The starting design is a 92-residue minibinder that lays two helices across a patch of loops and strands on its target, the protein with UniProt accession Q8LAR0. All the structures and binding outcomes here are computed, and none has been measured.

Target sequence: FNDGLLPNGDFELGPRHSDMKGTQVINITAIPNWELSGFVEYIPSGHKQGDMILVVPKGAFAVRLGNEASIKQKISVKKGSYYSITFSAARTCAQDERLNVSVAPHHAVMPIQTVYSSSGWDLYSWAFKAQSDYADIVIHNPGVEEDPACGPLIDGVAMRALFPPRPTNKNILKNGGFEEGPWVLPNISSGVLIPPNSIDDHSPLPGWMVESLKAVKYIDSDHFSVPQGRRAVELVAGKESAVAQVVRTIPGKTYVLSFSVGDASNACAGSMIVEAFAGKDTIKVPYESKGKGGFKRSSLRFVAVSSRTRVMFYSTFYAMRNDDFSSLCGPVIDDVKLLSARRP

Starting binder: SKVTIRIEITVPDPETAEKIAEELKEFIEWLAEYLGLEVEIEVEVRGDTVIVTIKIKGDPEEVEYLVKLLEMWLEELAKKLGGRVEVEVERE

Here is the predicted structure of the unmutated complex.
């Protein structure tokens, strides 16, 4: 498998007219590369359907998953390797909608929300470890509504091989630059949601767990301001936003945790505070954001009290972007290092 | 409202051109029916190039929607096929 969109992952190759009734796809193999079940529709972008305007993040078409609907694709993978799946999704009804993403036996149920971007779409991500030389990727709407067409829109299904970073003698924190993460769709400037890790220990952001109740956002330097490299994490608030990693430490040894705090140049202005933890030790890092990019460096010196130290970054900054007043936003974390320090 | 769209799609080989010519006509007819529009579609294959001429008639708002959708869709399709597309639109 080559990283990027799955074969026909953007649904721009559609069904034949004979396999459709209106927008409903009635043949389970009608959409090239996909196996369908349940109530599935093939939707042109931007056209009003009832009370909704259905806009897709890229291209002309998307798929709507109604009652108990699924799309499935078998992909060749390397057994034992890790992969992330990224997809765009939007709810199409005024009700709570969710998607179950699975590669058996693992799955995740993802609530579909539109508060992370003003476009009406968000990019979601999930990860799995390949159990064989192929993966059956299934995206399923488990909902059952009185209107059988009610359910999320899906587009831009992509996959990326993940290469979990290895620890070094110098920096014991893995993936501190966030350079390893989910596929970022070209020409889409919304970032990718990294969901809370509630069902398995595989993360689309290797080395890191999302410990908040809501997702954090993975951002790229082509569309956002990042402190270093090509990737960073935005701690998009609700009530809490947090990422964490447990690292091996030597009790009694002194360490320095260093990191950057900034803003994504996405009009997220305000008085931000990022709290960094290393075990019980903490530092609060204020950052006055003008929403125009920039960052500052900070550090926390501590003595490890355990063979395992939990490093965490936490924000309760609750604001919406000043340019749309509807998308949640927050401080950016990047370039995280944990190095042993010489004793004075 | 009346609009004529002429589309030239160049693909890597003549076999691909022949295959997509019929599929394009059928798919565009579906879009027109979905939108309540009248279309006349002529498709010609010249080697590795598909020439599609579409005359669209109907509600002005829906006609403009179809034009924009086709421009966007055909650009993406050409990229997937390793080809290129040229689109000319004549409004009356």
């Amino acid at each position: 498998f080559n990283d990027g969109l799955l074969p026909n992952g953007d649904f721009e190759l559609g069904p034949r007219h004979s396999d459709m009734k209106g927008t409903q796809v009635i043949n389970i193999t009608a959409i090239p590369n996909w196996e369908l079940s349940g109530f599935v529709e093939y939707i042109p972008s931007g056209h009003k359907q009832g009370d909704m305007i259905l806009v897709v993040p890229k291209g002309a078409f998307a798929v709507r998953l109604g009652n108990e609907a699924s799309i499935k694709q078998k992909i060749s993978v390397k057994k034992g390797s890790y992969y992330s799946i990224t997809f765009s999704a939007a709810r199409t009804c005024a009700q709570d909608e969710r998607l179950n993403v699975s590669v058996a036996p693992h799955h995740a149920v993802m609530p579909i929300q539109t508060v992370y971007s003003s476009s009406g779409w968000d990019l979601y991500s999930w990860a799995f470890k390949a159990q064989s030389d192929y993966a059956d990727i299934v995206i399923h709407n488990p909902g059952v509504e009185e209107d059988p067409a009610c359910g999320p829109l899906i587009d831009g299904v992509a996959m990326r091989a993940l290469f979990p970073p290895r620890p070094t003698n110098k920096n014991i924190l893995k993936n501190g630059g966030f350079e390893e993460g989910p596929w970022v769709l070209p020409n889409i400037s919304s970032g990718v949601l990294i969901p809370p890790n509630s069902i398995d220990d595989h993360s689309p952001l290797p080395g890191w767990m999302v410990e908040s109740l809501k997702a954090v956002k993975y951002i790229d330097s082509d569309h956002f301001s990042v402190p270093q490299g090509r990737r960073a994490v935005e701690l998009v608030a609700g009530k809490e936003s947090a990422v964490a990693q447990v690292v091996r430490t030597i009790p009694g040894k002194t360490y320095v945790l260093s990191f950057s705090v900034g803003d994504a140049s996405n009009a997220c202005a305000g008085s931000m505070i990022v709290e960094a933890f290393a075990g019980k030790d903490t530092i609060k890092v204020p950052y006055e954001s003008k929403g125009k990019g920039g960052f500052k460096r900070s550090s926390l010196r501590f003595v490890a009290v355990s063979s395992r130290t939990r490093v965490m970054f936490y924000s309760t900054f609750y604001a919406m972007r000043n340019d749309d007043f509807s998308s949640l936003c927050g401080p950016v974390i990047d370039d995280v290092k944990l190095l042993s320090a010489r004793r004075p | 409202s009346k609009v004529t769209i002429r589309i030239e799609i160049t693909v890597p080989d003549p076999e691909t051109a022949e295959k997509i010519a019929e599929e394009l006509k059928e798919f565009i007819e579906w879009l027109a029916e979905y939108l309540g529009l009248e279309v006349e579609i002529e498709v010609e294959v010249r080697g590795d190039t598909v020439i599609v001429t579409i005359k669209i008639k109907g509600d002005p708002e829906e006609v403009e929607y179809l034009v924009k959708l086709l421009e966007m869709w055909l650009e993406e399709l050409a990229k997937k096929l390793g080809g290129r597309v040229e689109v000319e639109v004549e409004r009356e």

On the binder's first helix, Phe27, Trp30 and Leu31 cover the target's aromatic Tyr42 and Phe61, while Glu26 and Glu33 flank target His17 and Tyr34 lies against target Pro44. On the second helix, Tyr65 follows the target's backbone around Ser45, and Leu69, Met72 and Trp73 gather around target Ala60. Further along, binder Lys80 forms a salt bridge with target Asp10. Each variant is made from the best design so far, the baseline, and compared with it.

The first variant, p.Tyr65Ser, shrinks a binder residue that rests on target Ser45, Gly46 and His47 and hydrogen-bonds to the Ser45 backbone. Benchmarked against the baseline, it ranks lower for predicted binding. The serine cannot be placed with confidence, and is probably too short to cover the surface that the ring did.

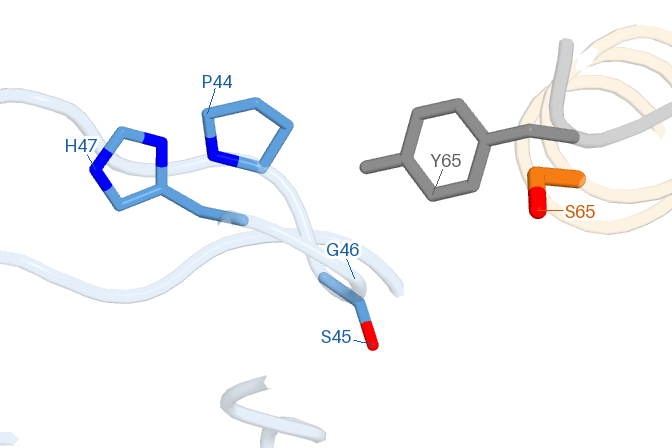
The p.Tyr65Ser mutation, with the old side chain in gray, the new one in orange, and target Pro44, Ser45, Gly46 and His47 in blue. These views use one predicted model apiece and draw its polar contacts as dashes; the text counts only contacts that most of the models share.

With p.Tyr34Ile, the binder exchanges a ring that touches target Thr23, Pro44 and His47 and hydrogen-bonds to Gln49. This variant is predicted to engage the target more strongly and becomes the baseline. Ile34 sits on target Gly22, Thr23 and Pro44, and binder Leu31 now reaches Pro44 too, although other contacts with target His47 fall away. A smaller hydrophobic side chain may let the helix settle more comfortably.

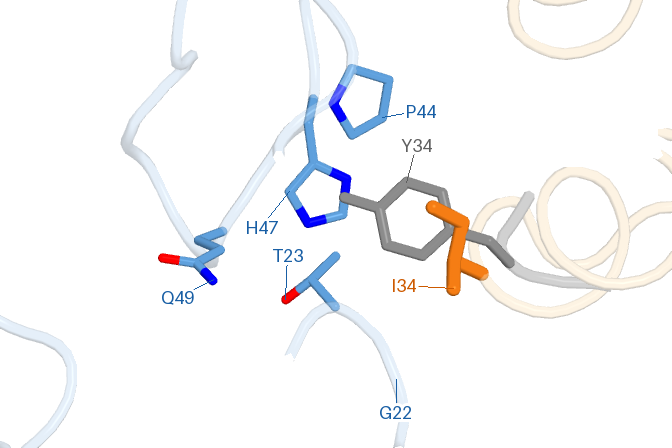
The p.Tyr34Ile mutation beside target Gly22, Thr23, Pro44, His47 and Gln49.

Next, p.Ile34Leu + p.Tyr65Trp changes both that isoleucine and the tyrosine lying on target Ser45 and Gly46. The variant keeps roughly the same predicted affinity, so the baseline stays. Leu34 trades target Pro44 for His47, while Trp65 covers target Pro44 through Gly46 and makes backbone hydrogen bonds. Tryptophan seems able to fill tyrosine's role, since it also combines a flat face with a hydrogen-bond donor.

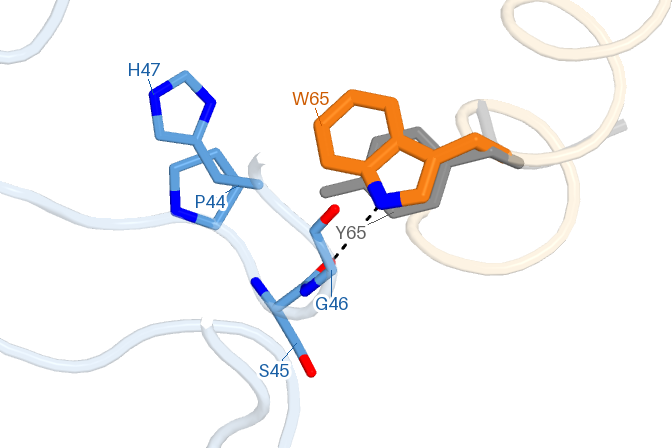
The p.Tyr65Trp mutation with target Pro44 through His47.

In p.Ile34Leu + p.Met72Trp, the same leucine accompanies a change to the methionine that touches target Gly59 and Ala60. The pair ranks below the baseline for modelled binding. Leu34 keeps the isoleucine's partners and adds target His47, and Trp72 touches the same residues as methionine did. The bulky ring may fit poorly there, but the contacts do not reveal a clear cause.

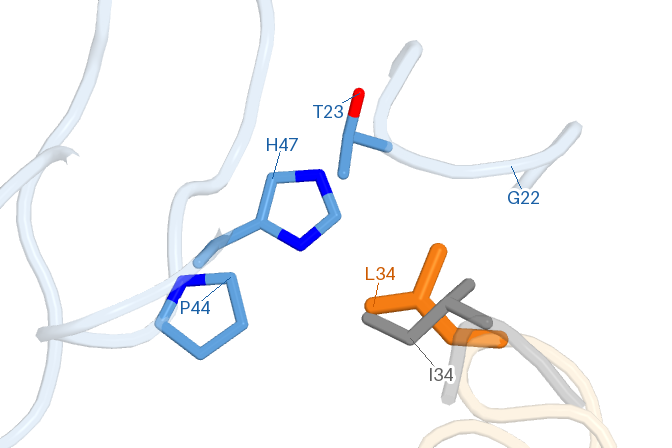
The p.Ile34Leu mutation near target Gly22, Thr23, Pro44 and His47.

The p.Ile34Leu + p.Glu62Phe variant pairs that leucine with the replacement of a glutamate that only grazes target Lys48. It is predicted to engage the target less strongly, though with some doubt, and is set aside. Leu34 holds on to target Gly22, Thr23 and Pro44, but Phe62 finds no lasting partner. Swapping a charge for an unused hydrophobic ring could be the cost.

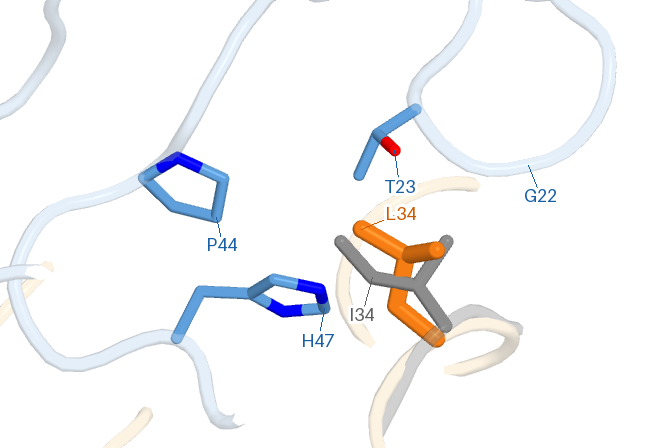
The p.Ile34Leu mutation with target Gly22, Thr23 and Pro44.

With p.Ile20Tyr + p.Ile34Leu, the leucine's companion is at a first-helix position that has no stable contact with the target. This variant gains a little predicted affinity, and both mutations enter the baseline. Tyr20 also stays off the target, while Leu34 touches target Gly22, Thr23, Pro44 and His47. Either mutation could account for the small gain.

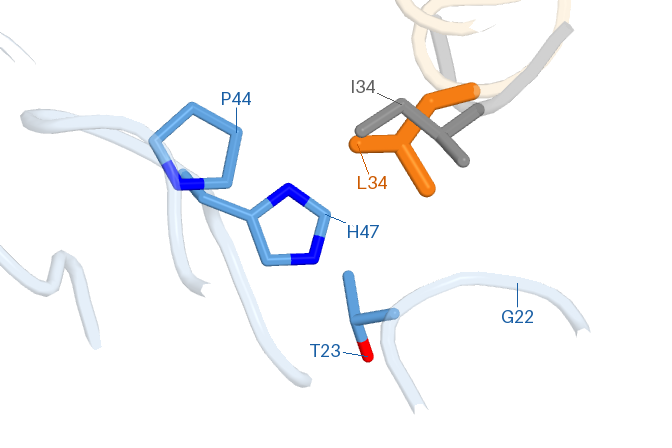
The p.Ile34Leu mutation among target Gly22, Thr23, Pro44 and His47.

The p.Tyr20Ile + p.Glu26Gln variant restores isoleucine away from the interface and neutralizes a glutamate that brushes target Arg16 and His17. Its computed binding ranks about level with the baseline, which is retained. Gln26 leans on target Arg16 and binder Glu61 forms a salt bridge with target Lys48, while some packing is lost elsewhere. The charge at binder position 26 appears dispensable.

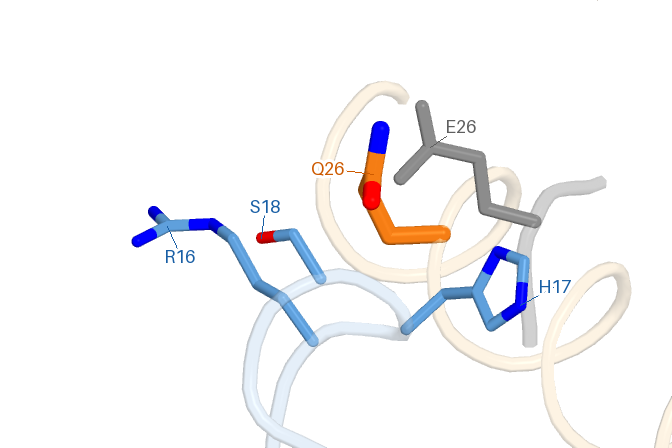
The p.Glu26Gln mutation beside target Arg16, His17 and Ser18.

In p.Tyr20Ile + p.Lys68Glu, neither of the original binder residues has a regular partner on the target. The variant is expected to engage about as strongly as the baseline and is not adopted. The replacements make no lasting contact either, which may explain why even a charge reversal at position 68 is tolerated.

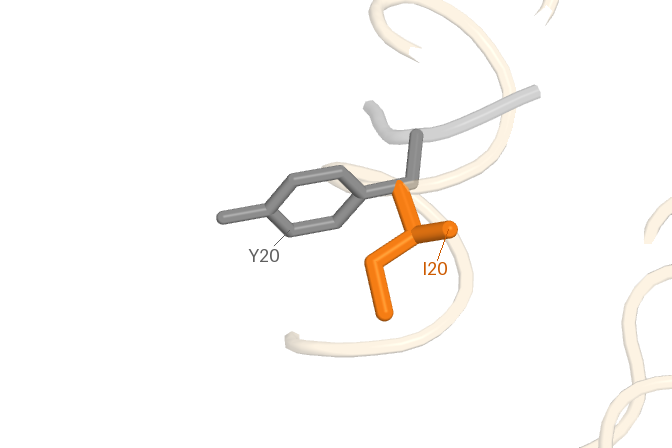
The p.Tyr20Ile mutation, with no target residue near enough to draw.

The p.Tyr20Ile + p.Leu77Phe variant repeats the reversion and enlarges a second-helix leucine that just reaches target Leu13. Predicted affinity is essentially unchanged, and so is the baseline. Phe77 now rests against Leu13, but binder Trp30, Leu31 and Tyr65 each give up some packing, so gains and losses may cancel.

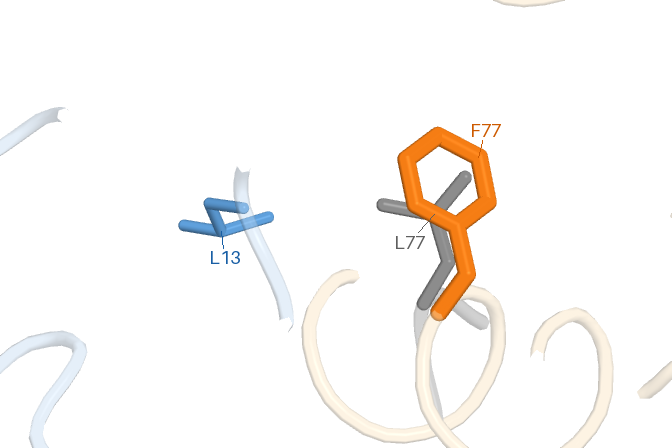
The p.Leu77Phe mutation next to target Leu13.

With p.Tyr20Ile + p.Lys68Tyr, both changes again fall on binder residues that stand clear of the target. Set against the baseline, the variant ranks about equally for predicted binding and is not carried forward. Neither new side chain settles on the target, suggesting that position 68 offers little to either an acid or a ring.

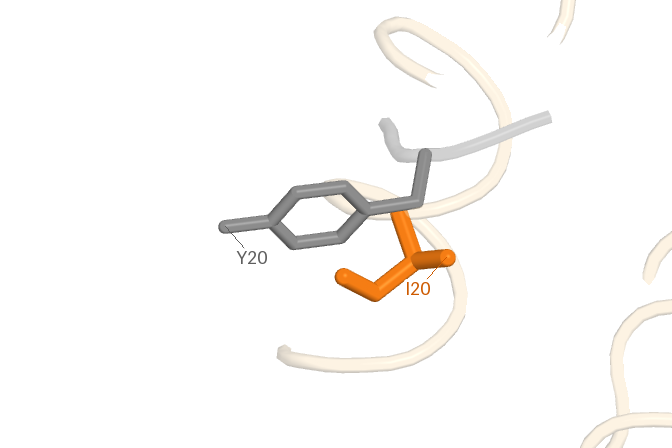
The p.Tyr20Ile mutation, shown without any nearby target residue.

On its own, p.Tyr20Phe removes the hydroxyl from the binder's noncontacting tyrosine. The variant is modelled to engage the target more strongly and becomes the baseline. Phe20 makes no consistent contact either, so the interface does not explain the gain. An effect on the binder's own packing is one possibility.

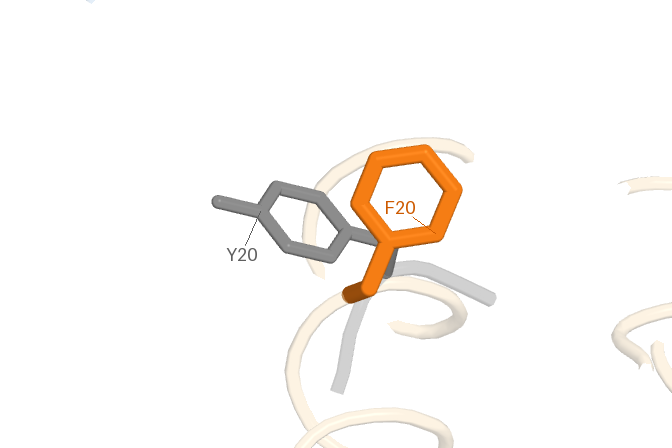
The p.Tyr20Phe mutation, with no target residue within drawing range.

Next comes p.Phe20Ile + p.Leu31Phe, which replaces that phenylalanine and enlarges a leucine touching target Phe61. The variant gains predicted affinity and takes over as the baseline, with position 20 back to its original isoleucine. Ile20 remains off the target, Phe31 lies on target Pro44, and binder Glu26 picks up target Arg16 and the His17 backbone. Aromatic faces often pack well against proline rings, a plausible explanation, although the mutations are not tested separately.

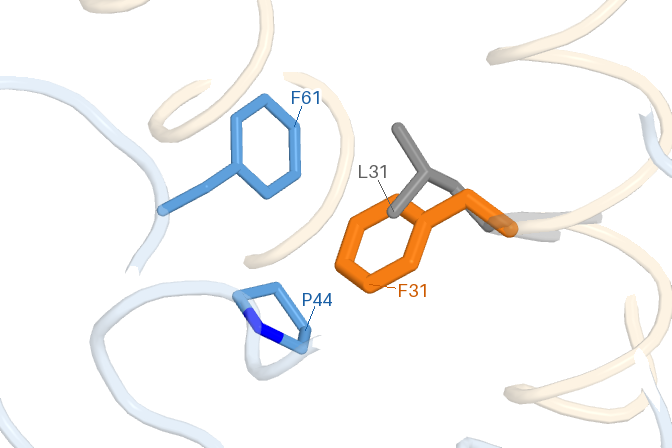
The p.Leu31Phe mutation with target Pro44 and Phe61.

The p.Ile20Leu + p.Phe31Leu variant alters the noncontacting position again and takes the ring off target Pro44. It ranks below the baseline for computed binding. Leu20 has no stable partner, Leu31 only skims target Pro44 and Phe61, and binder Glu26 lets go of target Arg16 and His17. Looser seating of the first helix may be responsible.

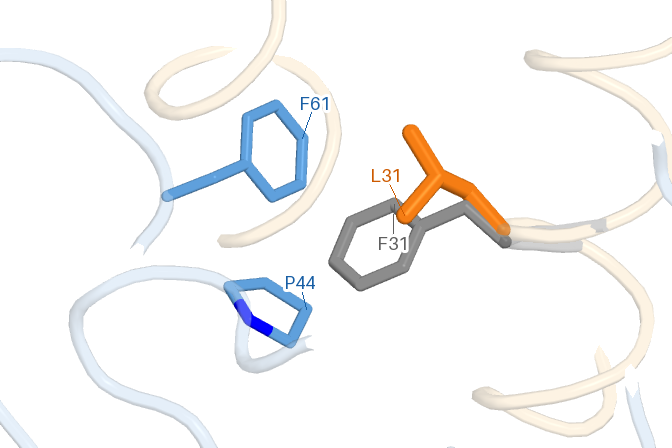
The p.Phe31Leu mutation beside target Pro44 and Phe61.

In p.Ile20Met + p.Phe31Leu, the same ring is replaced while methionine goes in away from the interface. This variant is predicted to engage the target far less strongly than the baseline. Met20 stays clear of the target, and Leu31 does pack against target Pro44 and Phe61, so simple loss of contact there cannot be the whole story. Binder Tyr65 loses a hydrogen bond to the Pro44 backbone and Leu69 leaves target Ser45, hinting at a disturbance of the second helix.

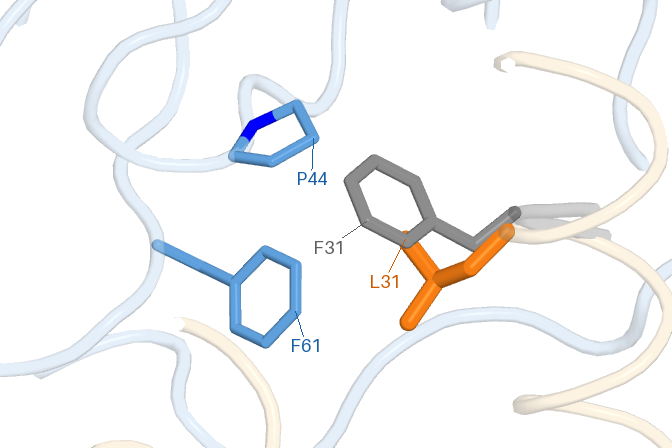
The p.Phe31Leu mutation near target Pro44 and Phe61.

The single mutation p.Phe31Met puts a flexible chain in place of the ring on target Pro44. The variant roughly keeps its predicted affinity, and Phe31 stays in the baseline. Met31 also rests on Pro44, so a long, polarizable side chain can apparently stand in for an aromatic one. The same contacts of binder Tyr65 and Leu69 disappear here, which makes their loss an insufficient explanation for the previous drop.

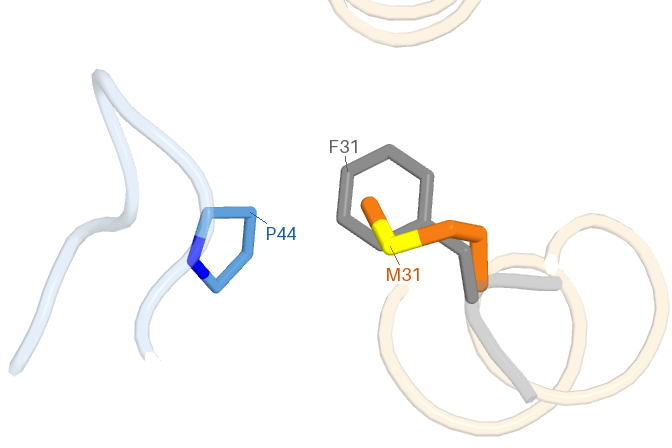
The p.Phe31Met mutation against target Pro44.

With p.Glu23Gln, the binder neutralizes a glutamate in marginal contact with target Leu13 and Gly14. Compared with the baseline, it ranks about the same for predicted binding and is not kept. Gln23 lies against Leu13 and hydrogen-bonds to the Gly14 backbone. Any benefit may be offset as binder Met72 leaves target Ala60 and binder Lys79 approaches the similarly charged target Lys58.

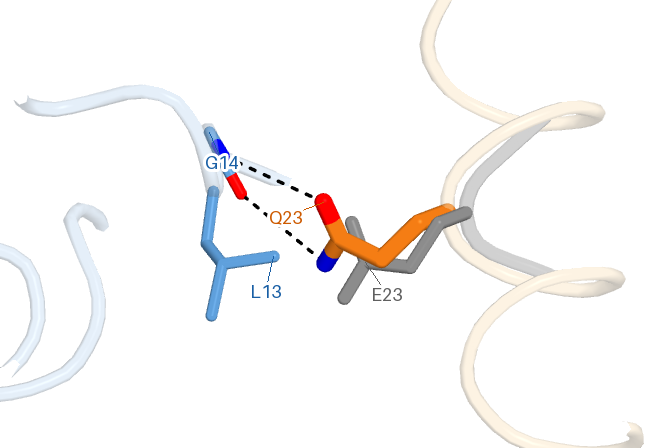
The p.Glu23Gln mutation beside target Leu13 and Gly14.

The p.Phe31Leu + p.Glu62Tyr variant changes the ring on target Pro44 and a glutamate with no persistent target contact. It is expected to engage far less strongly than the baseline. Leu31 touches target Pro44 and Phe61, while Tyr62 finds no partner. Leucine at position 31 is common to this loss and two earlier ones, making it the likely culprit, though each time another mutation could contribute.

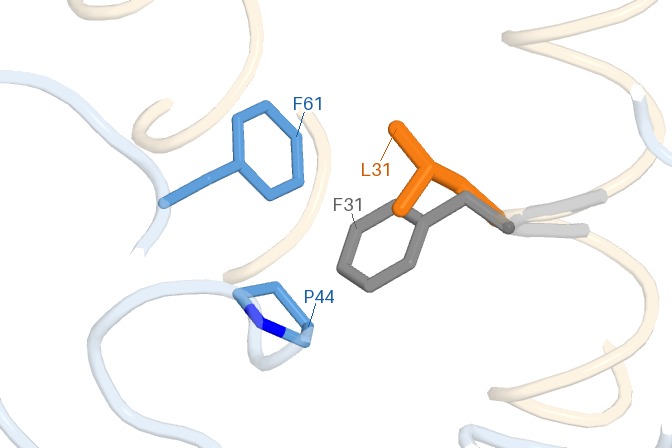
The p.Phe31Leu mutation alongside target Pro44 and Phe61.

In p.Glu23Gln + p.Val67Ile + p.Leu77Met, the binder's outgoing glutamate and leucine both graze target Leu13, while the valine stays off the target. The variant gains predicted affinity and becomes the baseline. Gln23 again meets Leu13 and the backbone of target Gly14, Met77 spans target Glu12 and Leu13, and Ile67 makes no lasting contact. The helices may now grip this loop together. Since p.Glu23Gln alone makes little difference, the gain seems to need at least one of its companions.

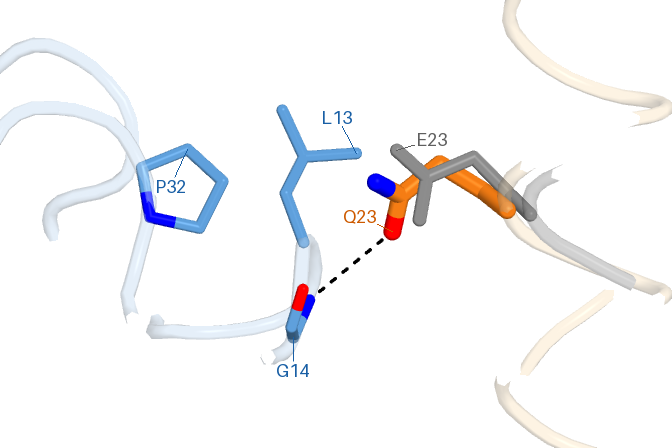
The p.Glu23Gln mutation with target Leu13, Gly14 and Pro32.

The p.Gln23Tyr variant replaces the glutamine that lies on target Leu13 and bonds to the Gly14 backbone. Benchmarked against the baseline, it ranks lower for predicted binding. Tyr23 keeps a hydrogen bond to Gly14 but shifts its packing there from Leu13, and binder Trp30 loses touch with target Tyr42 and Phe61. The larger ring may nudge the first helix out of position.

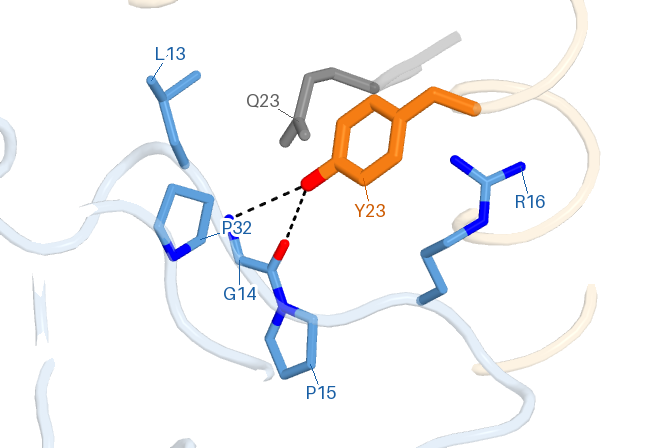
The p.Gln23Tyr mutation near target Leu13 through Arg16 and Pro32.

The best design overall carries p.Glu23Gln + p.Leu31Phe + p.Tyr34Leu + p.Val67Ile + p.Leu77Met relative to the start. It ranks far above the starting design for predicted binding, and its interface is modelled with confidence.

Final binder: SKVTIRIEITVPDPETAEKIAEQLKEFIEWFAELLGLEVEIEVEVRGDTVIVTIKIKGDPEEVEYLIKLLEMWLEEMAKKLGGRVEVEVERE

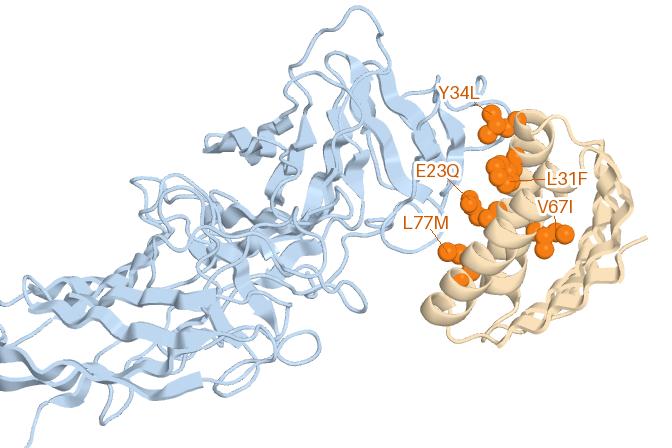
The final complex, with the target in pale blue, the binder in pale orange, and side chains that differ from the start as orange spheres.

For this target, the predictions favor a hydrophobic center over its Tyr42, Pro44, Ala60 and Phe61, surrounded by hydrogen bonds to its backbone. Binder Phe27, Trp30, Leu69 and Trp73 supply much of that center, although they are never mutated and their importance is inferred from contacts. The same applies to the salt bridge between binder Lys80 and target Asp10.

Among the binder positions explored, the predictions favor phenylalanine or methionine at 31 against target Pro44, and leucine or isoleucine at 34 against target Gly22 and Thr23. Binder position 65 suits a ring that can donate a hydrogen bond, either tyrosine or tryptophan. Around target Leu13, the preferred binder combination is Gln23 and Met77, introduced together with Ile67.

The predictions argue against serine at binder position 65, tyrosine at 23 or 34, and probably leucine at 31. Aromatic residues at 62 and tryptophan at 72 also look unpromising, though they appear only in paired mutations. Positions away from the interface deserve attention too, since binder position 20 can shift predicted binding without any stable contact with the target.